# Designing a nanobody against YceD

Target, the large ribosomal RNA subunit accumulation protein YceD from Chromatiaceae: MSTALPDHIDPWRAAKSGLSFGGELPLERFPRLLEVGIADKGEALARVAYRLEFGRNAELGPILEGWARVRLRLLCQRCLSDFWLDLEAPLALRLVRVEPNAKASESDYETLVVTDDSLDPFELIEDELLLAIPPFPRHPVGECQAPEAASGDRNAMPEPERPSAEDMEQPRHPFAILERLKQQ

Starting nanobody: QVQLVESVGGLVQPGDSLRLSCAASGPRASFYSMAWFRQVPGKEREFVSHITFLDSTNYADSVEGRFTISRDSAKRTVYLQMNTLAPEDTAAYYCAAVKPRYVVGVPEEWVDSWGQGTLVTVSS

Co-folded model of the target and the binder:
């Protein structure tokens, strides 16, 4: 049975107890993700599906495993029409209290440092899904074409590939979000 | 970075079947989505098939129904079963690791790591 997702989780107690969380949440609970996607007025927003499983690994100690999914409507950077993109993000984390000295790990797990014994699962899910968004979202190959400029039409104005000039505070477009993600 | 090693390809006749494999190693290799691309000399590399880390599959129209992608996550290996091969399937086939977050047919620019490629020849 899935447990509702609390706003904060003590990851050490959760790992010791082997707690699992899973379900679906409204996209409104993920404001950064909501800003990236396009939604028509009155249209039902996508829901974020997730599974989080805390536990212990014999080699790694406390771990968090899981996944998140969402279907977002994004602006295609080739044709400038919207399209649906199904995103899937894995979570595979080794949980530690202190930043380790260790060199690069060959593990499938990334290290997450939790210093205050409180993990925000909404932020974690949102971060992983935002990383799943491609830097230049486009329809699958063959499902669209760049806007036609060769028709002799004076609307050659739609030059593709130019991101909106710089405004990261007003993203209705994944590029602004992706710029912040690339700094991580 | 994930390293990818494809199996040896082959020379086959029309109608034959062939199975390719690709072994992945390196950090987070089990969580990459895996894809196959192919390239006929002198042409652009084209998408063939994709399997996500949650085992969702997608295929290019030209191979759907004939090719099957699958994987064995315990062995970190992805497979491409190619049935009913035709001369137009002759190409170098490349295994690709895709950032684990993409689920739709994969543009080449989303690929994080490539295999070395393996040649499949279907004689006419």
């Amino acid at each position: 049975m899935s447990t509702a997702l609390p706003d904060h989780i003590d990851p050490w107690r959760a790992a010791k107890s082997g707690l699992s969380f899973g379900g679906e949440l409204p996209l409104e609970r993920f404001p950064r993700l909501l800003e990236v996607g396009i939604a028509d007025k009155g249209e039902a927003l996508a829901r974020v599906a997730y599974r989080l499983e805390f536990g212990r690994n014999a080699e790694l100690g406390p771990i968090l495993e899981g996944w998140a999914r969402v279907r977002l409507r994004l602006l295609c950077q080739r044709c400038l029409s919207d399209f649906w993109l199904d995103l899937e993000a894995p979570l595979a984390l080794r949980l530690v209290r202190v930043e380790p000295n260790a060199k690069a790990s060959e593990s499938d797990y990334e290290t997450l440092v939790v210093t205050d014994d409180s993990l925000d699962p909404f932020e974690l899910i949102e971060d992983e899904l935002l990383l799943a968004i491609p830097p230049f979202p486009r329809h699958p190959v063959g499902e669209c074409q760049a806007p036609e400029a060769a028709s002799g039409d004076r609307n050659a104005m739609p030059e593709p590939e130019r991101p909106s000039a710089e405004d990261m505070e007003q993203p209705r477009h994944p590029f602004a979000i992706l710029e912040r993600l690339k700094q991580q | 970075q994930v390293q990818l090693v494809e199996s040896v390809g082959g020379l086959v006749q029309p109608g034959d079947s062939l199975r390719l494999s690709c072994a992945a190693s390196g950090p987070r290799a089990s969580f990459y989505s895996m894809a196959w691309f192919r390239q006929v000399p002198g042409k652009e590399r084209e998408f063939v098939s994709h399997i996500t880390f949650l085992d969702s599959t997608n295929y290019a129209d030209s191979v759907e129904g004939r090719f099957t992608i699958s994987r064995d996550s315990a062995k970190r290996t992805v497979y491409l079963q190619m049935n009913t091969l035709a001369p137009e399937d002759t190409a170098a086939y490349y295994c690709a690791a895709v950032k684990p977050r993409y689920v739709v047919g994969v543009p080449e620019e989303w690929v994080d790591s490539w295999g070395q490629g393996t040649l499949v020849t279907v004689s006419s």

The site spans the target's strand residues L85 to E88 and P90, with W67 and R69 nearby, an acidic patch at D108 and E110, and the stretch from A132 to V141. The binder's CDR1 faces the acidic patch, CDR2 sits by W67 and E88, and CDR3 reaches from the strand toward P140. Numbering is sequential along each chain, with no antibody scheme, and all mutations are in the binder.

Every structure and outcome here is computed, so experiments might tell a different story.

## Trial 1

What happens with F to Q at position 31 and Y to F at position 102?

Prediction: The pair is harmful. Originally, binder F31 rests on target P90, A92 and D108, and binder Y102 on target A132 and P134. The variant cannot be placed reliably, so whether the polar glutamine or the missing hydroxyl matters is unclear.

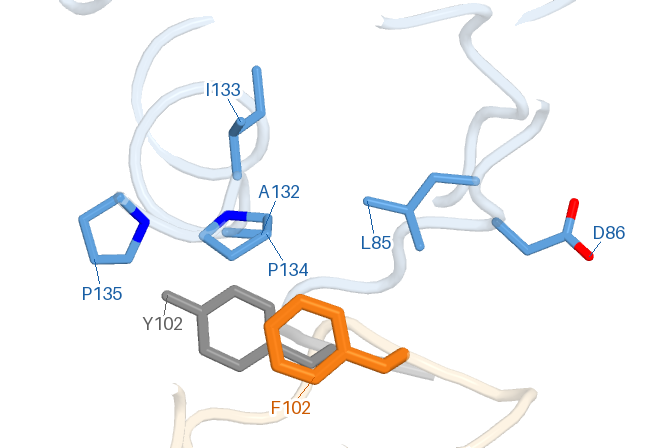
Y to F at position 102 near target A132 and P134, with the old side chain gray, the new one orange and target residues blue. In every panel, a dashed line is a polar contact in that particular model; the text follows the consensus of the predictions, so the two can differ.

## Trial 2

How does CDR3 take P to R at position 100, R to K at 101 and V to T at 103?

Prediction: This set is very harmful. In the starting design, P100 contacts target P90, R101 shares a backbone hydrogen bond with target E88, and V103 lies along target D86 to E88. Replacing the proline and valine with polar residues may unsettle the loop, but no dependable pose emerges to check this.

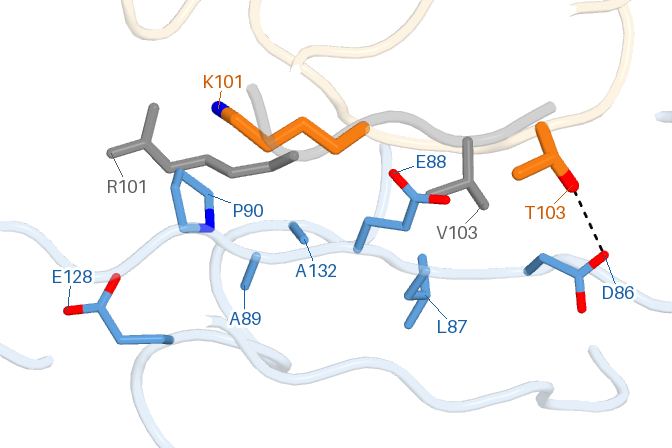
R to K at position 101 and V to T at 103, near target D86, E88 and A132.

## Trial 3

What comes of F to N at position 31, L to Y at 54 and Y to M at 102?

Prediction: Considerable harm follows. All three CDRs have their packing altered, including where binder L54 meets target W67, R69 and E88. The variant's placement is too uncertain to blame any one mutation.

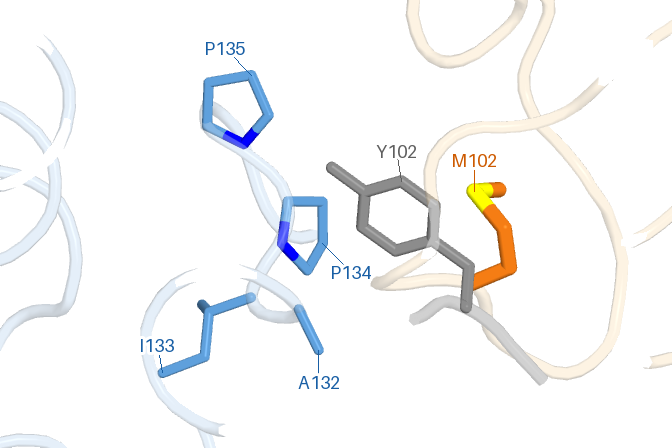
Y to M at position 102, overlaid on the earlier pose near target A132 and P134.

## Trial 4

What about G to N at position 26 with R to Y at 28?

Prediction: These mutations are harmful. Binder G26 only grazes the target, but R28 hydrogen-bonds to target D108 and forms a salt bridge with E110. Tyrosine cannot supply that charge, a plausible cost, though the new contacts are unresolved.

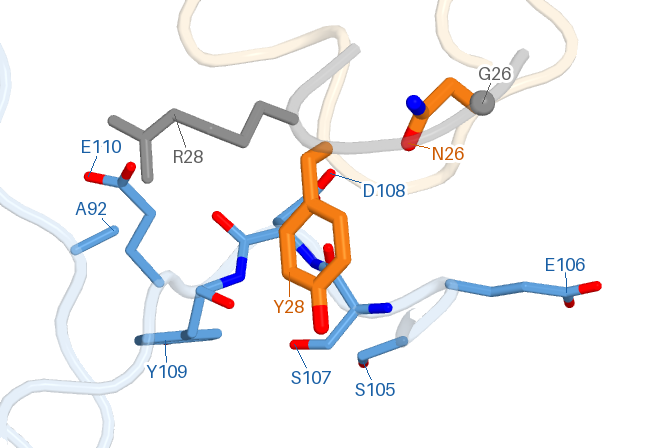
G to N at position 26 and R to Y at 28, overlaid on the earlier pose near target D108 and E110.

## Trial 5

How do R to A at position 101 and Y to N at 102 fare?

Prediction: They are very helpful, and this becomes the running best. The old side chains both lean on target A132. In the shifted pose, binder A101 gives up the backbone bond with target E88 and rests on L85, while N102 pairs backbone to backbone with target D86. Binder R28 also gains a backbone bond with target S107. Smaller side chains may let CDR3 settle along the strand.

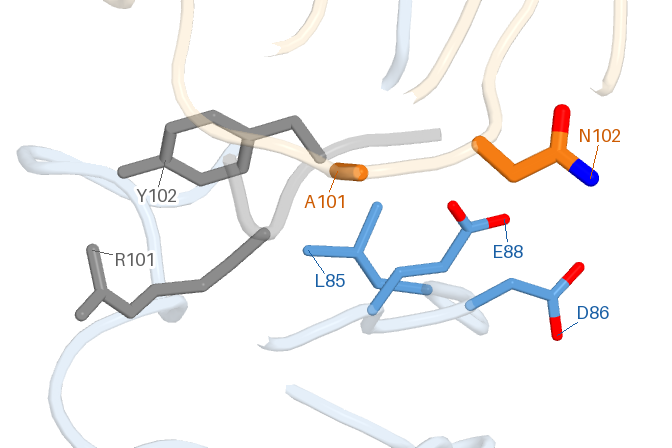
R to A at position 101 and Y to N at 102 near target L85, D86 and E88, with the old binder overlaid on the new pose.

## Trial 6

What follows from F to L at position 31, T to S at 52 and A to V at 101?

Prediction: The combination is helpful and is carried forward. Binder L31 keeps the phenylalanine's contact with target P90, though not with A92 or D108, and S52 preserves the hydrogen bond to target E88. V101 touches target P134 as well as L85. Valine may fill this nonpolar spot better than alanine, but the three mutations share the credit.

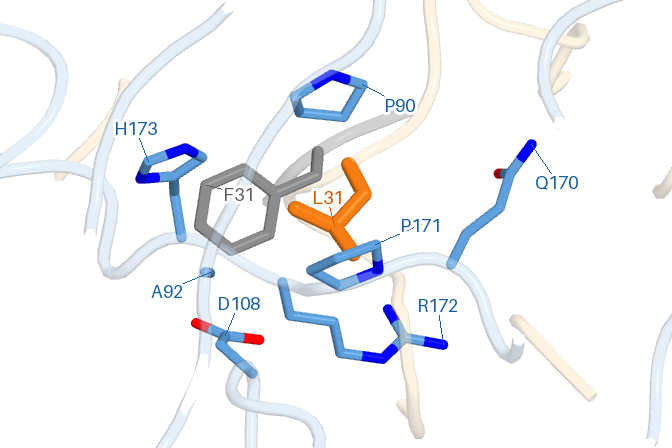
F to L at position 31 near target P90, A92 and D108, with the old binder overlaid on the new pose.

## Trial 7

What is the effect of F to Y at position 53, L to Y at 54 and W to V at 110?

Prediction: The effect is strongly harmful. In the running best, F53 sits on target P90 and L54 against W67, R69 and E88. Binder W110 covers target L85, P134 and R138 and hydrogen-bonds to the F136 backbone. Valine offers neither that broad surface nor a side-chain donor, although without a trustworthy pose the cause stays open.

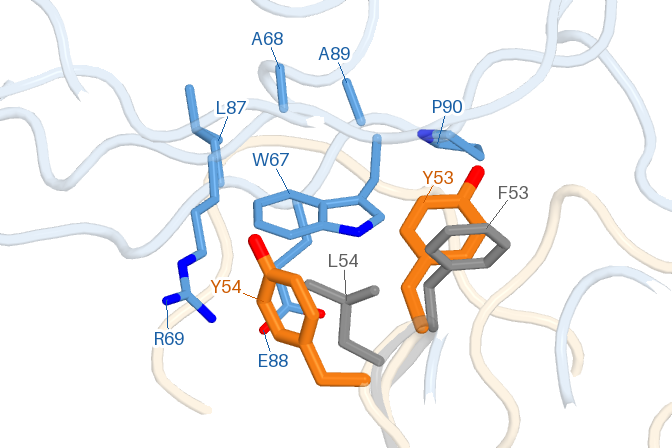
F to Y at position 53 and L to Y at 54, overlaid on the earlier pose near target W67, R69 and P90.

## Trial 8

What does L to P at position 31 do?

Prediction: Proline is harmful here. It still touches target P90, but the pose moves: binder K99 loses target P135, while new contacts appear with W67, A132 and E88. That exchange does not clearly explain the result. Proline's constrained backbone may suit CDR1 poorly.

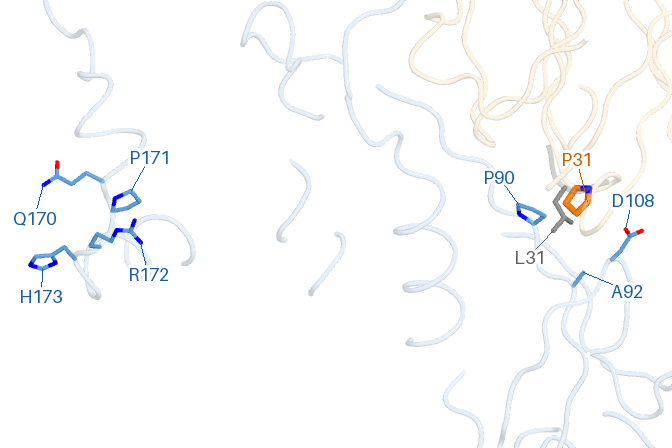
L to P at position 31, near target P90, A92 and D108.

## Trial 9

How does the binder respond to G to R at position 26, S to T at 56 and P to L at 100?

Prediction: The trio proves very harmful. Positions 26 and 56 go from brushing the target to having no consistent contact. Binder L100 retains the backbone bond with target E88 but loses proline's packing on E88 and P90. As the pose moves, binder L54's backbone bond to target E88 breaks, which may contribute.

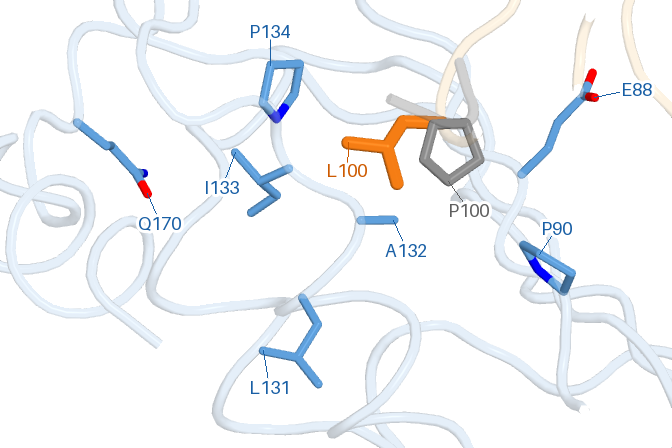
P to L at position 100, near target E88, P90 and A132.

## Trial 10

What results from F to M at position 53 and V to I at 101?

Prediction: Together they do substantial harm. Binder M53 keeps target P90 and gains a backbone bond to E88, but loses L178 and K182. Binder I101 leaves valine's seat on target L85 and P134 and only skims nearby residues. Isoleucine may be too long for that spot, though it is not tested alone.

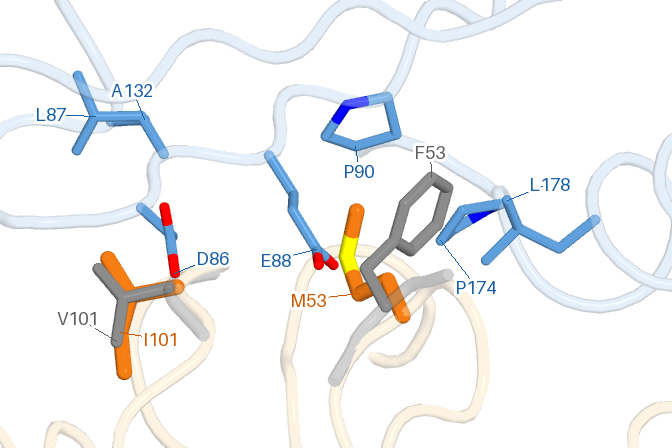
F to M at position 53 and V to I at 101, near target E88, P90 and A132.

## Trial 11

Where do R to K at position 28 and L to Y at 54 lead?

Prediction: They are markedly harmful. Binder K28 forms a salt bridge with target E110, which R28 only grazes in the running best. Y54 keeps leucine's packing partners but loses its backbone bond to target E88. Binder S52 and P100 also lose their bonds to E88, and V101 leaves target L85. The bulkier ring may push the binder off the strand.

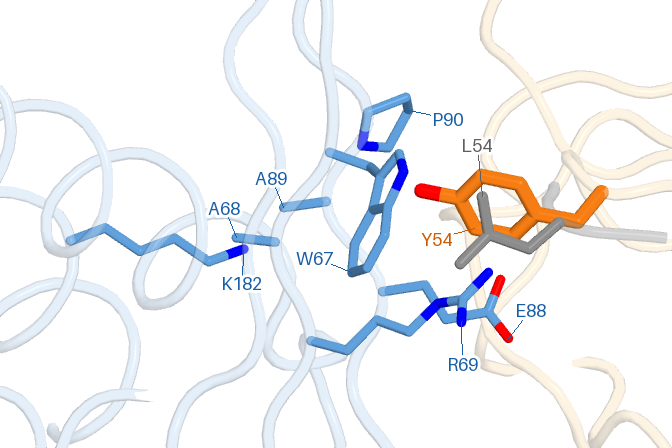
L to Y at position 54, near target W67, R69 and E88.

## Trial 12

What about P to N at position 100?

Prediction: Asparagine is helpful, giving a new running best. It keeps the backbone bond with target E88 while shedding proline's packing on E88 and P90, and binder W110 gains contact with target P137. A more flexible backbone may let CDR3 settle. Leucine makes the same bond in trial 9, alongside other mutations, so that bond alone does not explain the gain.

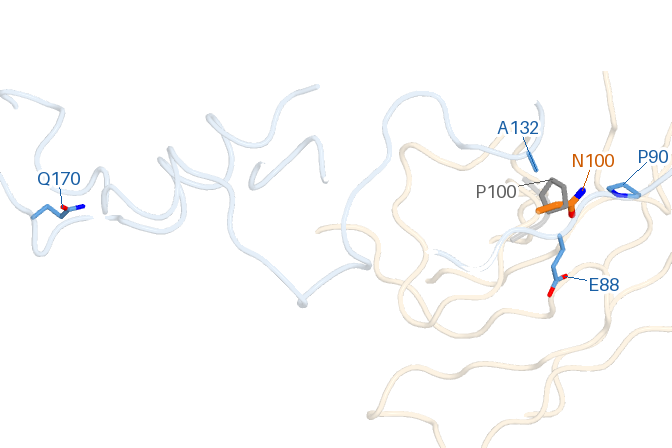
P to N at position 100, near target E88 and P90.

## Trial 13

How does N to Y at position 102 fare?

Prediction: Restoring tyrosine is very harmful. Both residues pair their backbone with target D86, so the contacts leave the difference unexplained. This single mutation does show that asparagine is preferred here, and suggests it contributes to the gain in trial 5.

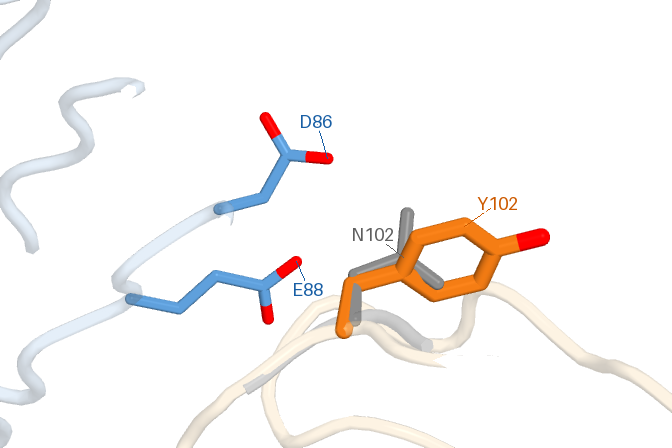
N to Y at position 102, near target D86 and E88.

## Trial 14

What happens with G to Y at position 26 and L to P at 31?

Prediction: Harm is the result. Neither new residue stays in touch with the target, whereas binder L31 rests on target P90 and D108. Binder R28 loses its backbone bond with target S107, and S30 its bond to D108, suggesting that CDR1 loosens from the acidic patch.

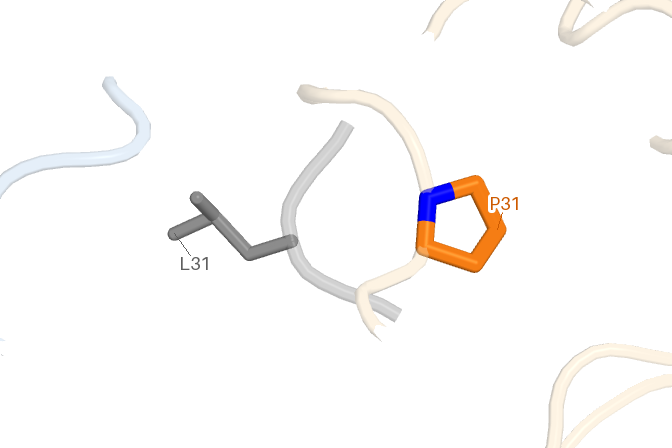
L to P at position 31, with the old binder overlaid on the new pose and no target residue close enough to draw.

## Trial 15

What does G to K at position 26 do?

Prediction: Lysine is harmful. Glycine skims target E106, and lysine finds no lasting partner despite the nearby acids. Binder R28 and A29 lose backbone bonds to target S107 and D108, and framework R76 loses its salt bridge with D108. Glycine may permit a loop shape that supports these neighbors.

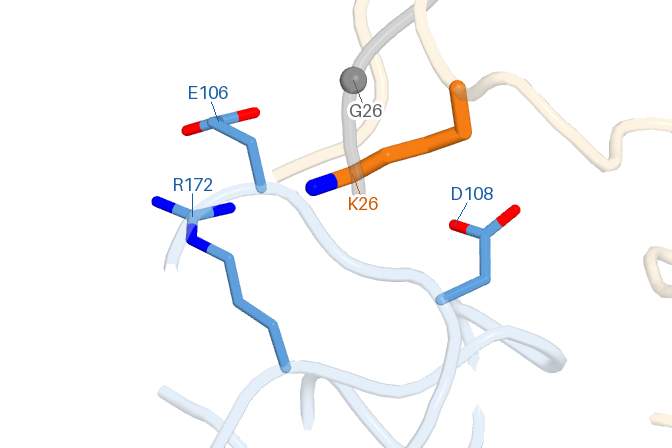
G to K at position 26 near target E106 and D108, with the old binder overlaid on the new pose.

## Trial 16

What comes of G to R at position 26, R to Y at 28 and E to L at 109?

Prediction: This set is harmful. Binder R26 and L109 gain packing on target E106 and F136, respectively. However, the salt bridges from binder R28 to target E110 and from binder E109 to target R138 disappear. The new packing probably cannot repay the lost charge pairing.

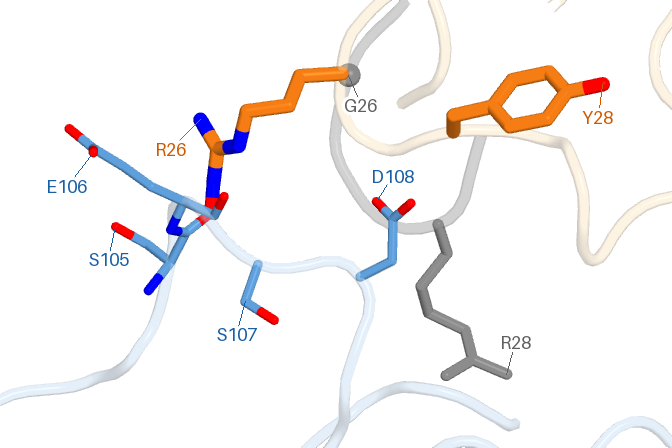
G to R at position 26 and R to Y at 28 near target E106 and D108, with the old binder overlaid on the new pose.

## The best design and what the target favors

The overall best comes from trial 12 and carries L31, S52, N100, V101 and N102. It is predicted to be far better than the start, with a confidently modelled interface.

Its sequence: QVQLVESVGGLVQPGDSLRLSCAASGPRASLYSMAWFRQVPGKEREFVSHISFLDSTNYADSVEGRFTISRDSAKRTVYLQMNTLAPEDTAAYYCAAVKNVNVVGVPEEWVDSWGQGTLVTVSS

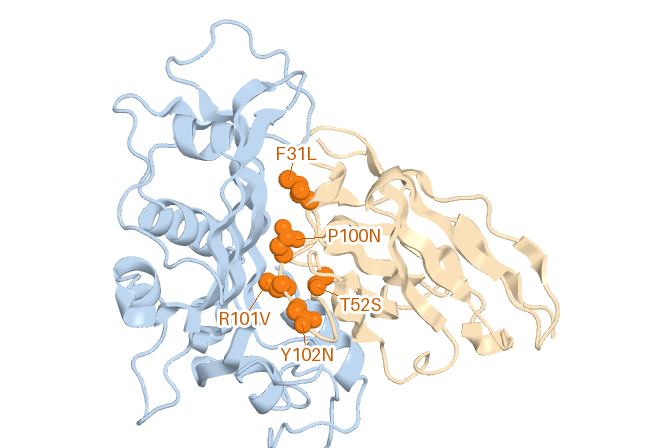
The whole final complex, with the target pale blue, the binder pale orange and side chains that differ from the start as orange spheres.

The predictions favor a CDR3 that pairs its backbone with the target's strand. Compact, polar asparagines at binder positions 100 and 102 bond this way to target E88 and D86. Between them, a modest nonpolar valine meets target L85 and P134. Binder W110 adds broad aromatic packing, and E109 complements target R138.

In CDR2, the favored design bonds to target E88 through the S52 hydroxyl and the backbones of F53 and L54, whose side chains cover target P90 and W67, respectively. Binder L31 also rests on P90. At the acidic patch, the predictions favor positive charge from binder R28 and R76, hydrogen bonds from A29 and S30, and glycine at position 26.

The clearest things to avoid, each predicted to be harmful alone, are lysine at binder position 26, proline at 31 and tyrosine at 102. Other replacements at 26, tyrosine at 28 or 54, isoleucine at 101 and valine at 110 also look unfavorable, but appear only in combinations, so their individual costs are uncertain.